# Side-chain changes in a nanobody against pullulanase secretion component B

Component B of the pullulanase-specific type II secretion system of Klebsiella pneumoniae presents a chemically mixed site. Hydrophobic residues lie among threonines and acidic side chains, beside a stretch of exposed backbone. A binder has to cover the nonpolar surface while finding partners for the polar groups it takes away from water. All structures and effects on binding described here were predicted by computation, and none was measured.

Target sequence, possibly a single domain: MDSDTLPPLRYSAHVYASLPEKRSIVLNGKAWTEGDSPLPNLVVEQIQQDVTIFSFNGTTFTLAALEDWPGGKIDEEPKEE

Starting nanobody: QVQLVESGGGLVQAGGSLRLSCAASGRTDSITTMGWFRQAPGKERDIVAAISWDREWTYYADSVKGRFTISRDNAKNTVYLQMNSLKPEDTAVYYCNAQSLDREEGRMTISWGQGTQVTVSS

Predicted complex (target, then binder):
């Protein structure tokens, strides 16, 4: 797997709760909670009401609840570019 | 391919208010999310607030809920952060951030502004 390429994520369930330990999402058929790493270098940082915040290779990005990721690169551009 | 320019930072006393602006230019048609992060000296850059560009959601860090409001003006490609009831712990460099998705190329790109200093004195 290319270190810059995040494989597809099928984001099929999203459970929000006020208690962080009760929050979960389902990616590719498996449930994950905040702090989990569903794939190498991918971290579920925060599960919020309408969005999940991830990091991949140290780059923070978001997917709206139930928004599939089709696969591809996650790049961070320099400011001047 | 997205350029972001922040403005509105400054020095303010505790309890005061500031409004940050961030104008986006370049390939703005791919933007899905814009937001604000902040970084205090010696700390990691943390998310403060985010707003969807084409949907109806916002997000706020717990530390700013009820005090900060994020909003957008799609016609001007600009996002705003209204910061009220400022506290010394809000002191940081605030960075505008944009998330763009090119579905044809399968590429998500994260763009950053230069940052604007907010200093809250007690």
């Amino acid at each position: 797997m290319d270190s810059d390429t995040l494989p597809p994520l099928r984001y099929s369930a999203h459970v929000y709760a006020s208690l962080p330990e009760k929050r979960s999402i389902v990616l590719n058929g498996k449930a994950w909670t905040e702090g989990d790493s569903p794939l190498p270098n991918l971290v579920v940082e925060q599960i919020q009401q309408d969005v999940t915040i991830f990091s991949f290779n140290g780059t923070t990005f978001t997917l709206a609840a139930l928004e599939d990721w089709p696969g591809g690169k996650i790049d961070e551009e320099p400011k001047e570019e | 391919q997205v350029q972001l320019v922040e403005s509105g930072g400054g020095l303010v006393q505790a309890g005061g208010s500031l409004r940050l602006s961030c104008a986006a230019s370049g390939r703005t048609d791919s933007i899905t999310t814009m937001g604000w992060f902040r970084q205090a000296p010696g700390k990691e850059r943390d998310i403060v607030a985010a707003i969807s560009w084409d949907r109806e959601w916002t997000y706020y860090a717990d530390s700013v809920k009820g005090r900060f409001t994020i909003s957008r003006d799609n016609a001007k490609n600009t996002v705003y952060l209204q910061m009220n009831s400022l506290k010394p712990e809000d002191t940081a460099v605030y960075y505008c951030n944009a998330q763009s998705l090119d579905r044809e190329e399968g590429r998500m790109t994260i763009s950053w502004g230069q940052g604007t200093q907010v200093t809250v004195s007690s």

Residues are numbered sequentially along each chain, without an antibody numbering scheme. In the starting design, the binder's CDR3 loop paired with the target's backbone at Lys73, Asp75 and Glu77, while CDR2 lay against the target around Val51 and Ile53. Each step changed the current lead, initially this starting design, and was compared with it.

## Step 1: glutamine 99 to leucine

The binder's Gln99, in CDR3, lay against the target's Thr62 and hydrogen-bonded to both its side chain and its backbone. With leucine there, the nanobody was far less likely to bind, by the model, and the lead was unchanged. No reliable pose emerged. Leucine is similar in size but has no amide, so it probably left the polar groups of Thr62 without a partner.

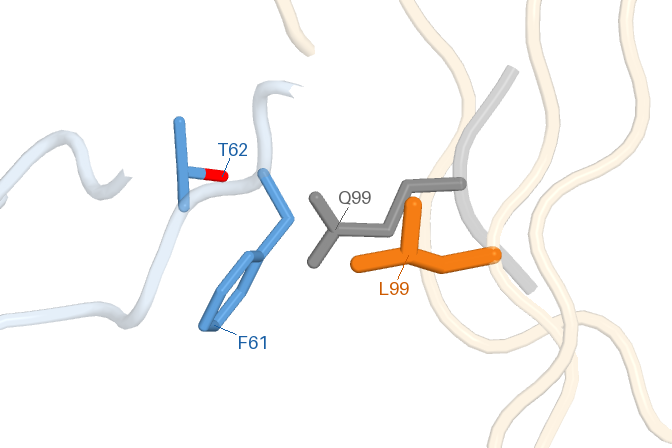
Glutamine 99 to leucine near the target's Phe61 and Thr62, with the old side chain in gray, the new one in orange and target residues in blue. In every panel, a dashed line is a polar contact in that particular model; the discussion ignores those that don't recur across predictions.

## Step 2: leucine 101 to tyrosine

Leu101 of CDR3 rested on the target's Trp69. The model judged the tyrosine variant more likely to bind, and it became the current lead. Tyr101 kept that contact and also reached the target's Pro70, while the binder's Arg107 settled against the target's Asp75. Aromatic rings pack well on tryptophan and proline, and the broader side chain plausibly covered more of this loop.

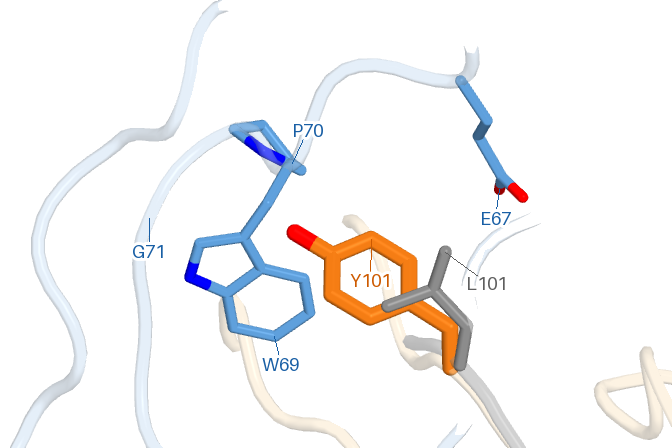
Leucine 101 to tyrosine, with the target's Glu67, Trp69, Pro70 and Gly71.

## Step 3: methionine 108 to phenylalanine

The side chain of Met108, in CDR3, contacted the target's Phe61 and Trp69, and its backbone paired with the target's Lys73 and Asp75. Phenylalanine made binding much less likely in the prediction and was dropped. The model could not place this variant with confidence. A rigid ring may have been too bulky for a space that an aliphatic chain could fit.

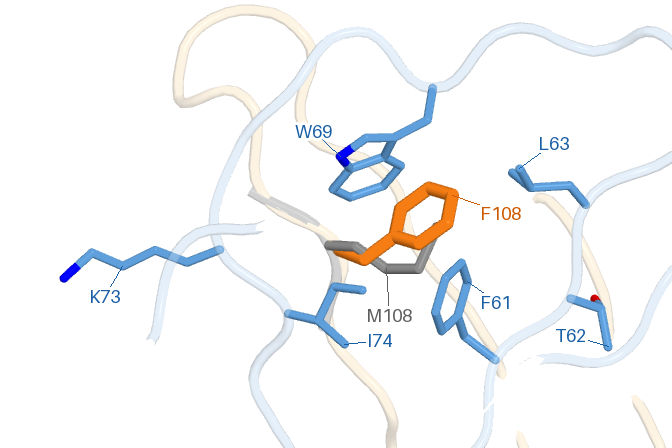
Methionine 108 to phenylalanine among the target's Phe61, Thr62, Leu63, Trp69, Lys73 and Ile74.

## Step 4: glutamine 99 to tyrosine

This change again replaced the binder's hydrogen-bonding partner for the target's Thr62. The predicted likelihood of binding fell sharply, so Gln99 stayed. As with leucine, there was no dependable pose. Tyrosine can form hydrogen bonds, but its hydroxyl sits at the end of a large ring, which suggested that the position needed the reach and geometry of the glutamine amide.

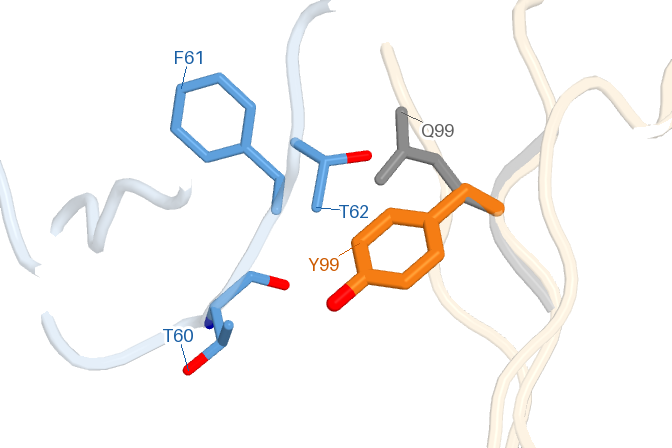
Glutamine 99 to tyrosine, with the variant laid onto the earlier design's pose beside the target's Thr60, Phe61 and Thr62.

## Step 5: arginine 55 to glycine

In the current lead, Arg55 of CDR2 only grazed the target's Ala64 and Glu67. Removing its side chain left the nanobody about as likely to bind, by the model, and the change was not adopted. Gly55 made no lasting contact with the target. The arginine had apparently contributed little from the rim of the site.

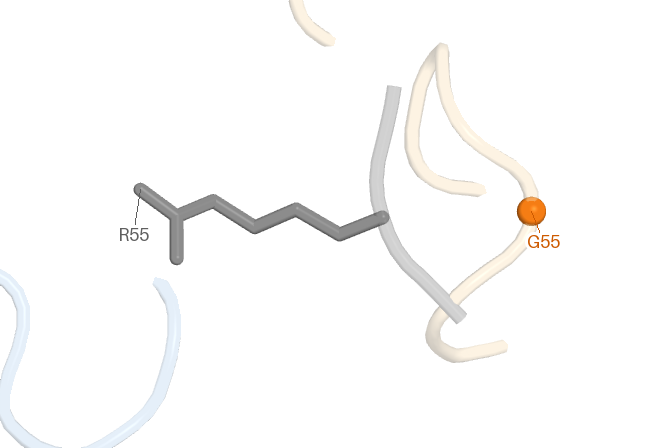
Arginine 55 to glycine, with the old binder laid onto the new pose and no target residue near enough to draw.

## Step 6: threonine 109 to arginine

Thr109 of CDR3 lay against the target's Glu77. The model rated the arginine variant about equally likely to bind, and threonine was retained. Arg109 did form a salt bridge with Glu77. Such a pair may gain little when water competes for both charges and a long side chain must give up its mobility.

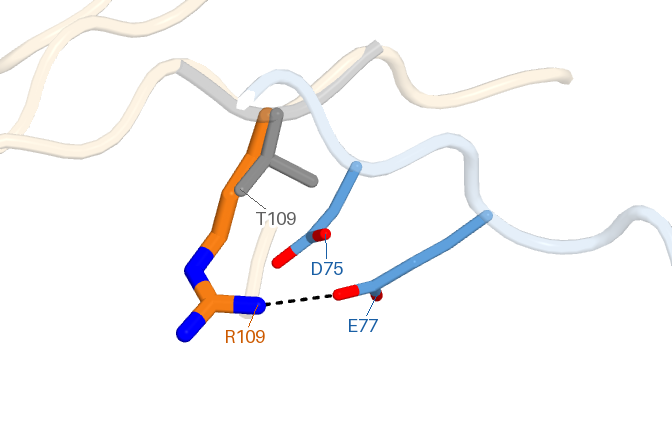
Threonine 109 to arginine near the target's Asp75 and Glu77.

## Step 7: arginine 107 to glutamine

Arg107 of CDR3 lay along the target's Lys73 and Asp75 and formed a salt bridge with the aspartate. By the model, the glutamine variant was less likely to bind, and it was set aside. Gln107 touched the same residues, with a neutral hydrogen bond to Asp75 replacing the salt bridge. That exchange may have contributed, although this change alone did not establish that a charge was required.

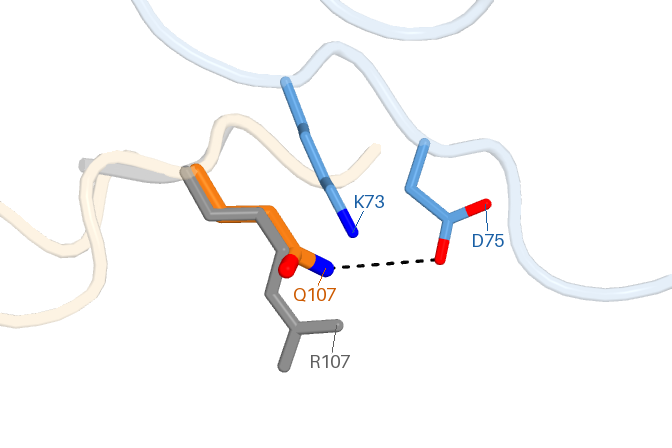
Arginine 107 to glutamine, with the target's Lys73 and Asp75.

## Step 8: serine 111 to threonine

Ser111, at the end of CDR3, hydrogen-bonded to the target's Glu77. Threonine made no appreciable difference to the predicted likelihood of binding, and serine remained. Thr111 only brushed Glu77, so the hydrogen bond appeared dispensable.

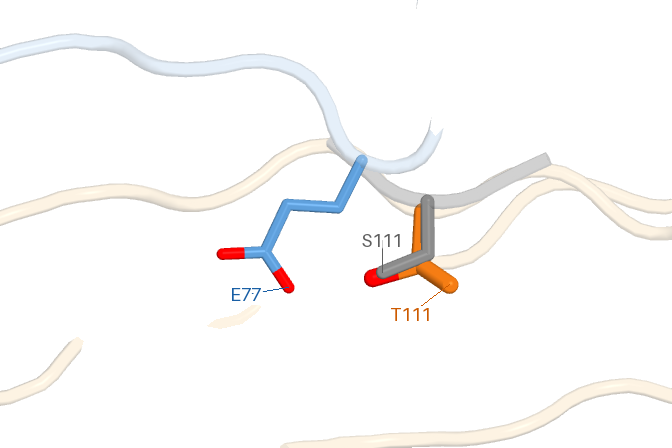
Serine 111 to threonine beside the target's Glu77.

## Step 9: tyrosine 101 to phenylalanine and isoleucine 110 to leucine

Both positions were in CDR3. Tyr101 covered the target's Trp69 and Pro70, while Ile110 contacted the target's Thr59 and Glu76 and paired through its backbone with Asp75 and Glu77. The double variant was far less likely to bind, according to the model, and neither change was kept. Both new residues preserved the old contacts, which therefore did not explain the loss. Isoleucine favors an extended backbone more than leucine does, a possible factor, but this step could not separate the two changes.

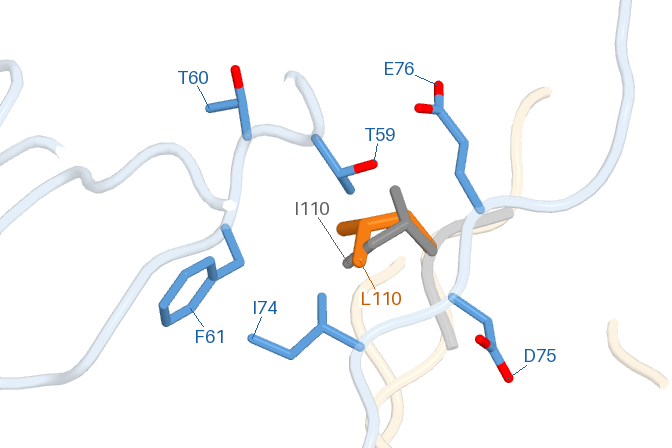
Isoleucine 110 to leucine, with the target's Thr59, Thr60, Phe61, Ile74, Asp75 and Glu76.

## Step 10: tyrosine 59 to glutamine

Tyr59 of CDR2 hydrogen-bonded to the target's Gln46 and lay over its Gln48 and Ile53. Binding became less likely in the model, so the tyrosine stayed. Gln59 instead touched the target's Asp50 and Val51, hydrogen-bonding to the Asp50 backbone. Elsewhere, the binder's Gln1 gained a backbone hydrogen bond to the target's Glu77, but its Phe37 left the target's Thr60 and its Gln99 lost the bond to the Thr62 side chain. The tyrosine ring had probably helped to seat the whole nanobody.

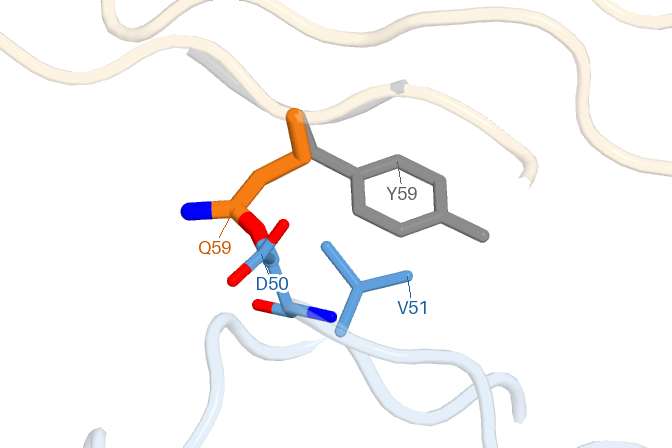
Tyrosine 59 to glutamine near the target's Asp50 and Val51, with the old binder laid onto the new pose.

## Step 11: glycine 106 to leucine

Gly106 of CDR3 made a backbone hydrogen bond with the backbone of the target's Lys73. Leucine yielded a design that the model found more likely to bind, and it took over as the current lead. The backbone bond persisted, and the binder's Tyr101 gained a hydrogen bond to the backbone of the target's Gly71. The leucine side chain added no contact of its own, so it may have acted indirectly by steadying the loop.

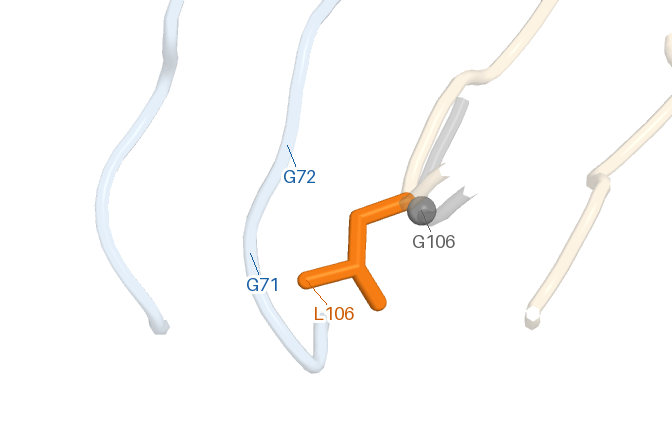
Glycine 106 to leucine near the target's Gly71 and Gly72.

## Step 12: arginine 103 to tyrosine and methionine 108 to leucine

Within CDR3, Arg103 had no stable contact with the target. Met108 now nestled against the target's Phe61, Trp69 and Ile74, with its backbone still paired to Lys73 and Asp75. Together the changes made binding more likely, by the model, and both were carried forward. Tyr103 lightly touched the target's Pro70, and Leu108 kept all the methionine's contacts. The credit could not be assigned to either change, but position 108 evidently accommodated leucine where it had not accommodated phenylalanine.

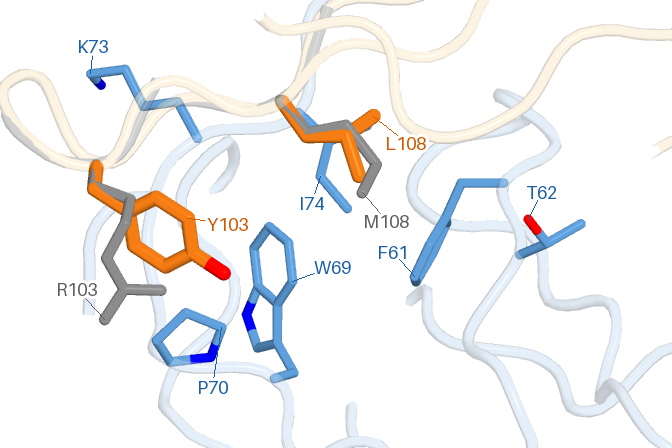
Methionine 108 to leucine and arginine 103 to tyrosine, with the target's Phe61, Thr62, Trp69, Pro70, Lys73 and Ile74.

## Step 13: isoleucine 110 to asparagine

The binder's Ile110 still lay against the target's Thr59 and Glu76, within the paired stretch of backbone. Asparagine left the design much less likely to bind in the model and was discarded. The backbone pairing survived, but the side chain traded its packing for a hydrogen bond to the backbone of the target's Thr60. The binder's Phe37 and Trp57 lost contact with the target's Thr60 and Asp50, respectively, although its Arg55 gained a salt bridge to the target's Glu67. The new polar contacts seemingly could not replace the fit of isoleucine.

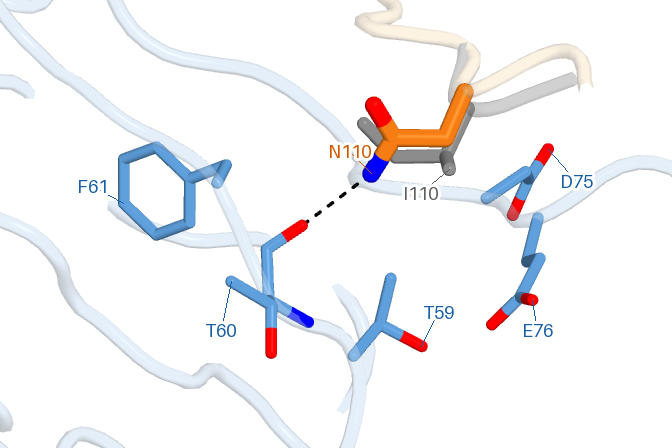
Isoleucine 110 to asparagine, with the target's Thr59, Thr60, Phe61, Asp75 and Glu76.

## Step 14: arginine 55 to glycine

This CDR2 change was repeated in the newer lead, where Arg55 again only skimmed the target's Ala64 and Glu67. The variant was neither more nor less likely to bind, by the model, and arginine was kept. Gly55 made no persistent contact. A close approach of like charges, between the binder's Arg45 and the target's Lys79, also disappeared without evident benefit.

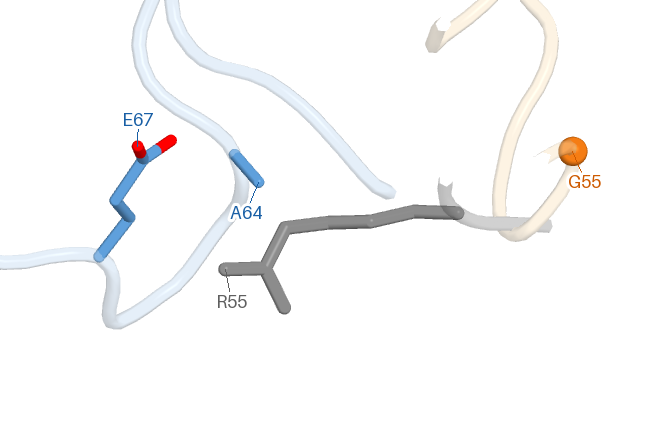
Arginine 55 to glycine, with the target's Ala64 and Glu67.

## Step 15: tyrosine 101 to phenylalanine and arginine 107 to leucine

In CDR3, Tyr101 contacted the target's Trp69 and Pro70 and hydrogen-bonded to the Gly71 backbone. Arg107 lay on the target's Lys73 and formed a salt bridge with Asp75. The predicted chance of binding was essentially unchanged, and the current lead stood. Both new residues kept the packing, but the hydrogen bond and salt bridge were gone, so neither seemed essential here. Leucine may have suited the hydrocarbon part of Lys73 better than glutamine had. The tolerance of Phe101 also pointed to Leu110 as the likelier problem in step 9, although the leads differed.

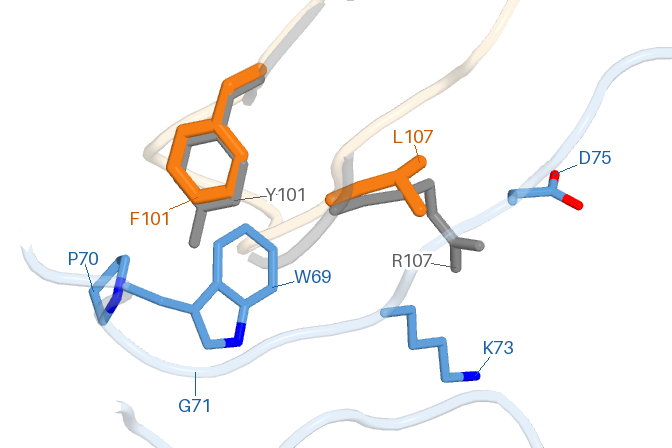
Tyrosine 101 to phenylalanine and arginine 107 to leucine, with the target's Trp69, Pro70, Gly71, Lys73 and Asp75.

## Step 16: leucine 106 to aspartate

Leu106 of CDR3 engaged the target only through backbone pairing with Lys73. The model considered the aspartate variant less likely to bind, and leucine was retained. Asp106 made the same backbone bond, so the contacts offered no explanation. Aspartate may have supported the loop's shape less well, or been disfavored near an acidic target.

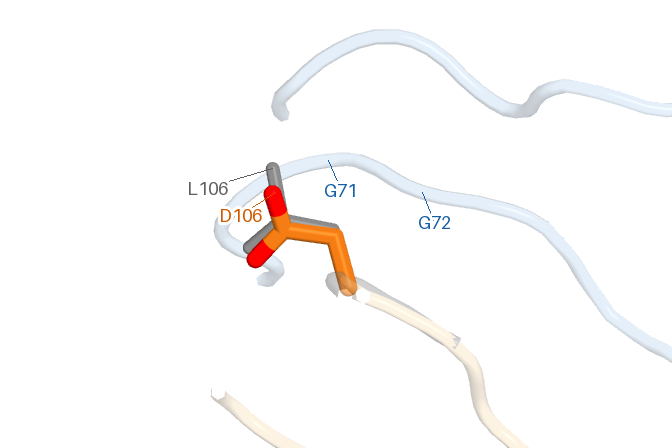
Leucine 106 to aspartate near the target's Gly71 and Gly72.

## The final design

The best design was the lead from step 12. It combined leucine 101 to tyrosine, arginine 103 to tyrosine, glycine 106 to leucine and methionine 108 to leucine, all in CDR3. By the model, it was far more likely to bind than the starting nanobody, and its interface was predicted with confidence.

Final nanobody: QVQLVESGGGLVQAGGSLRLSCAASGRTDSITTMGWFRQAPGKERDIVAAISWDREWTYYADSVKGRFTISRDNAKNTVYLQMNSLKPEDTAVYYCNAQSYDYEELRLTISWGQGTQVTVSS

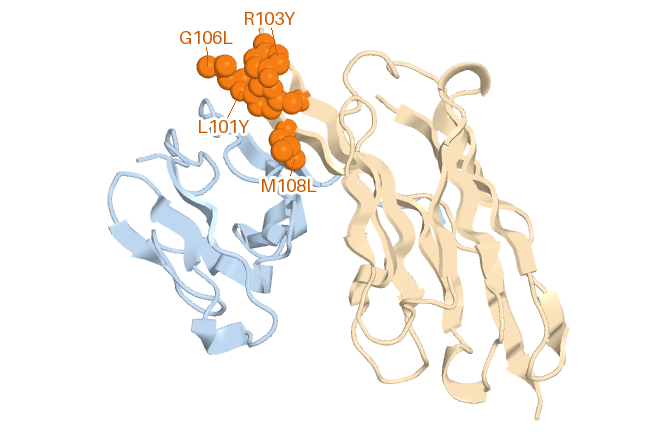
The final complex, with the target in pale blue, the binder in pale orange and the side chains that differ from the start as orange spheres.

## What the predictions favored

The favored binder paired its backbone at positions 106, 108 and 110 with the target's Lys73, Asp75 and Glu77, and supported that pairing with closely fitting side chains. Position 108 suited leucine or methionine against the target's Phe61, Trp69 and Ile74, and position 110 suited isoleucine against the target's Thr59 and Glu76. At 106, leucine was preferred to glycine or aspartate. The predictions also favored glutamine at 99 for the target's Thr62, an aromatic ring at 101 over its Trp69 and Pro70, and tyrosine at 59 across its Gln46, Gln48 and Ile53.

They argued against leucine or tyrosine at 99, phenylalanine at 108, glutamine at 59 or 107, and asparagine or probably leucine at 110. Arginine at 107 was a reasonable choice, though leucine was tolerated alongside Phe101, and the changes tried at 55, 109 and 111 mattered little. Despite the target's acidity, the predictions rewarded shape, packing and well-placed hydrogen bonds more consistently than salt bridges.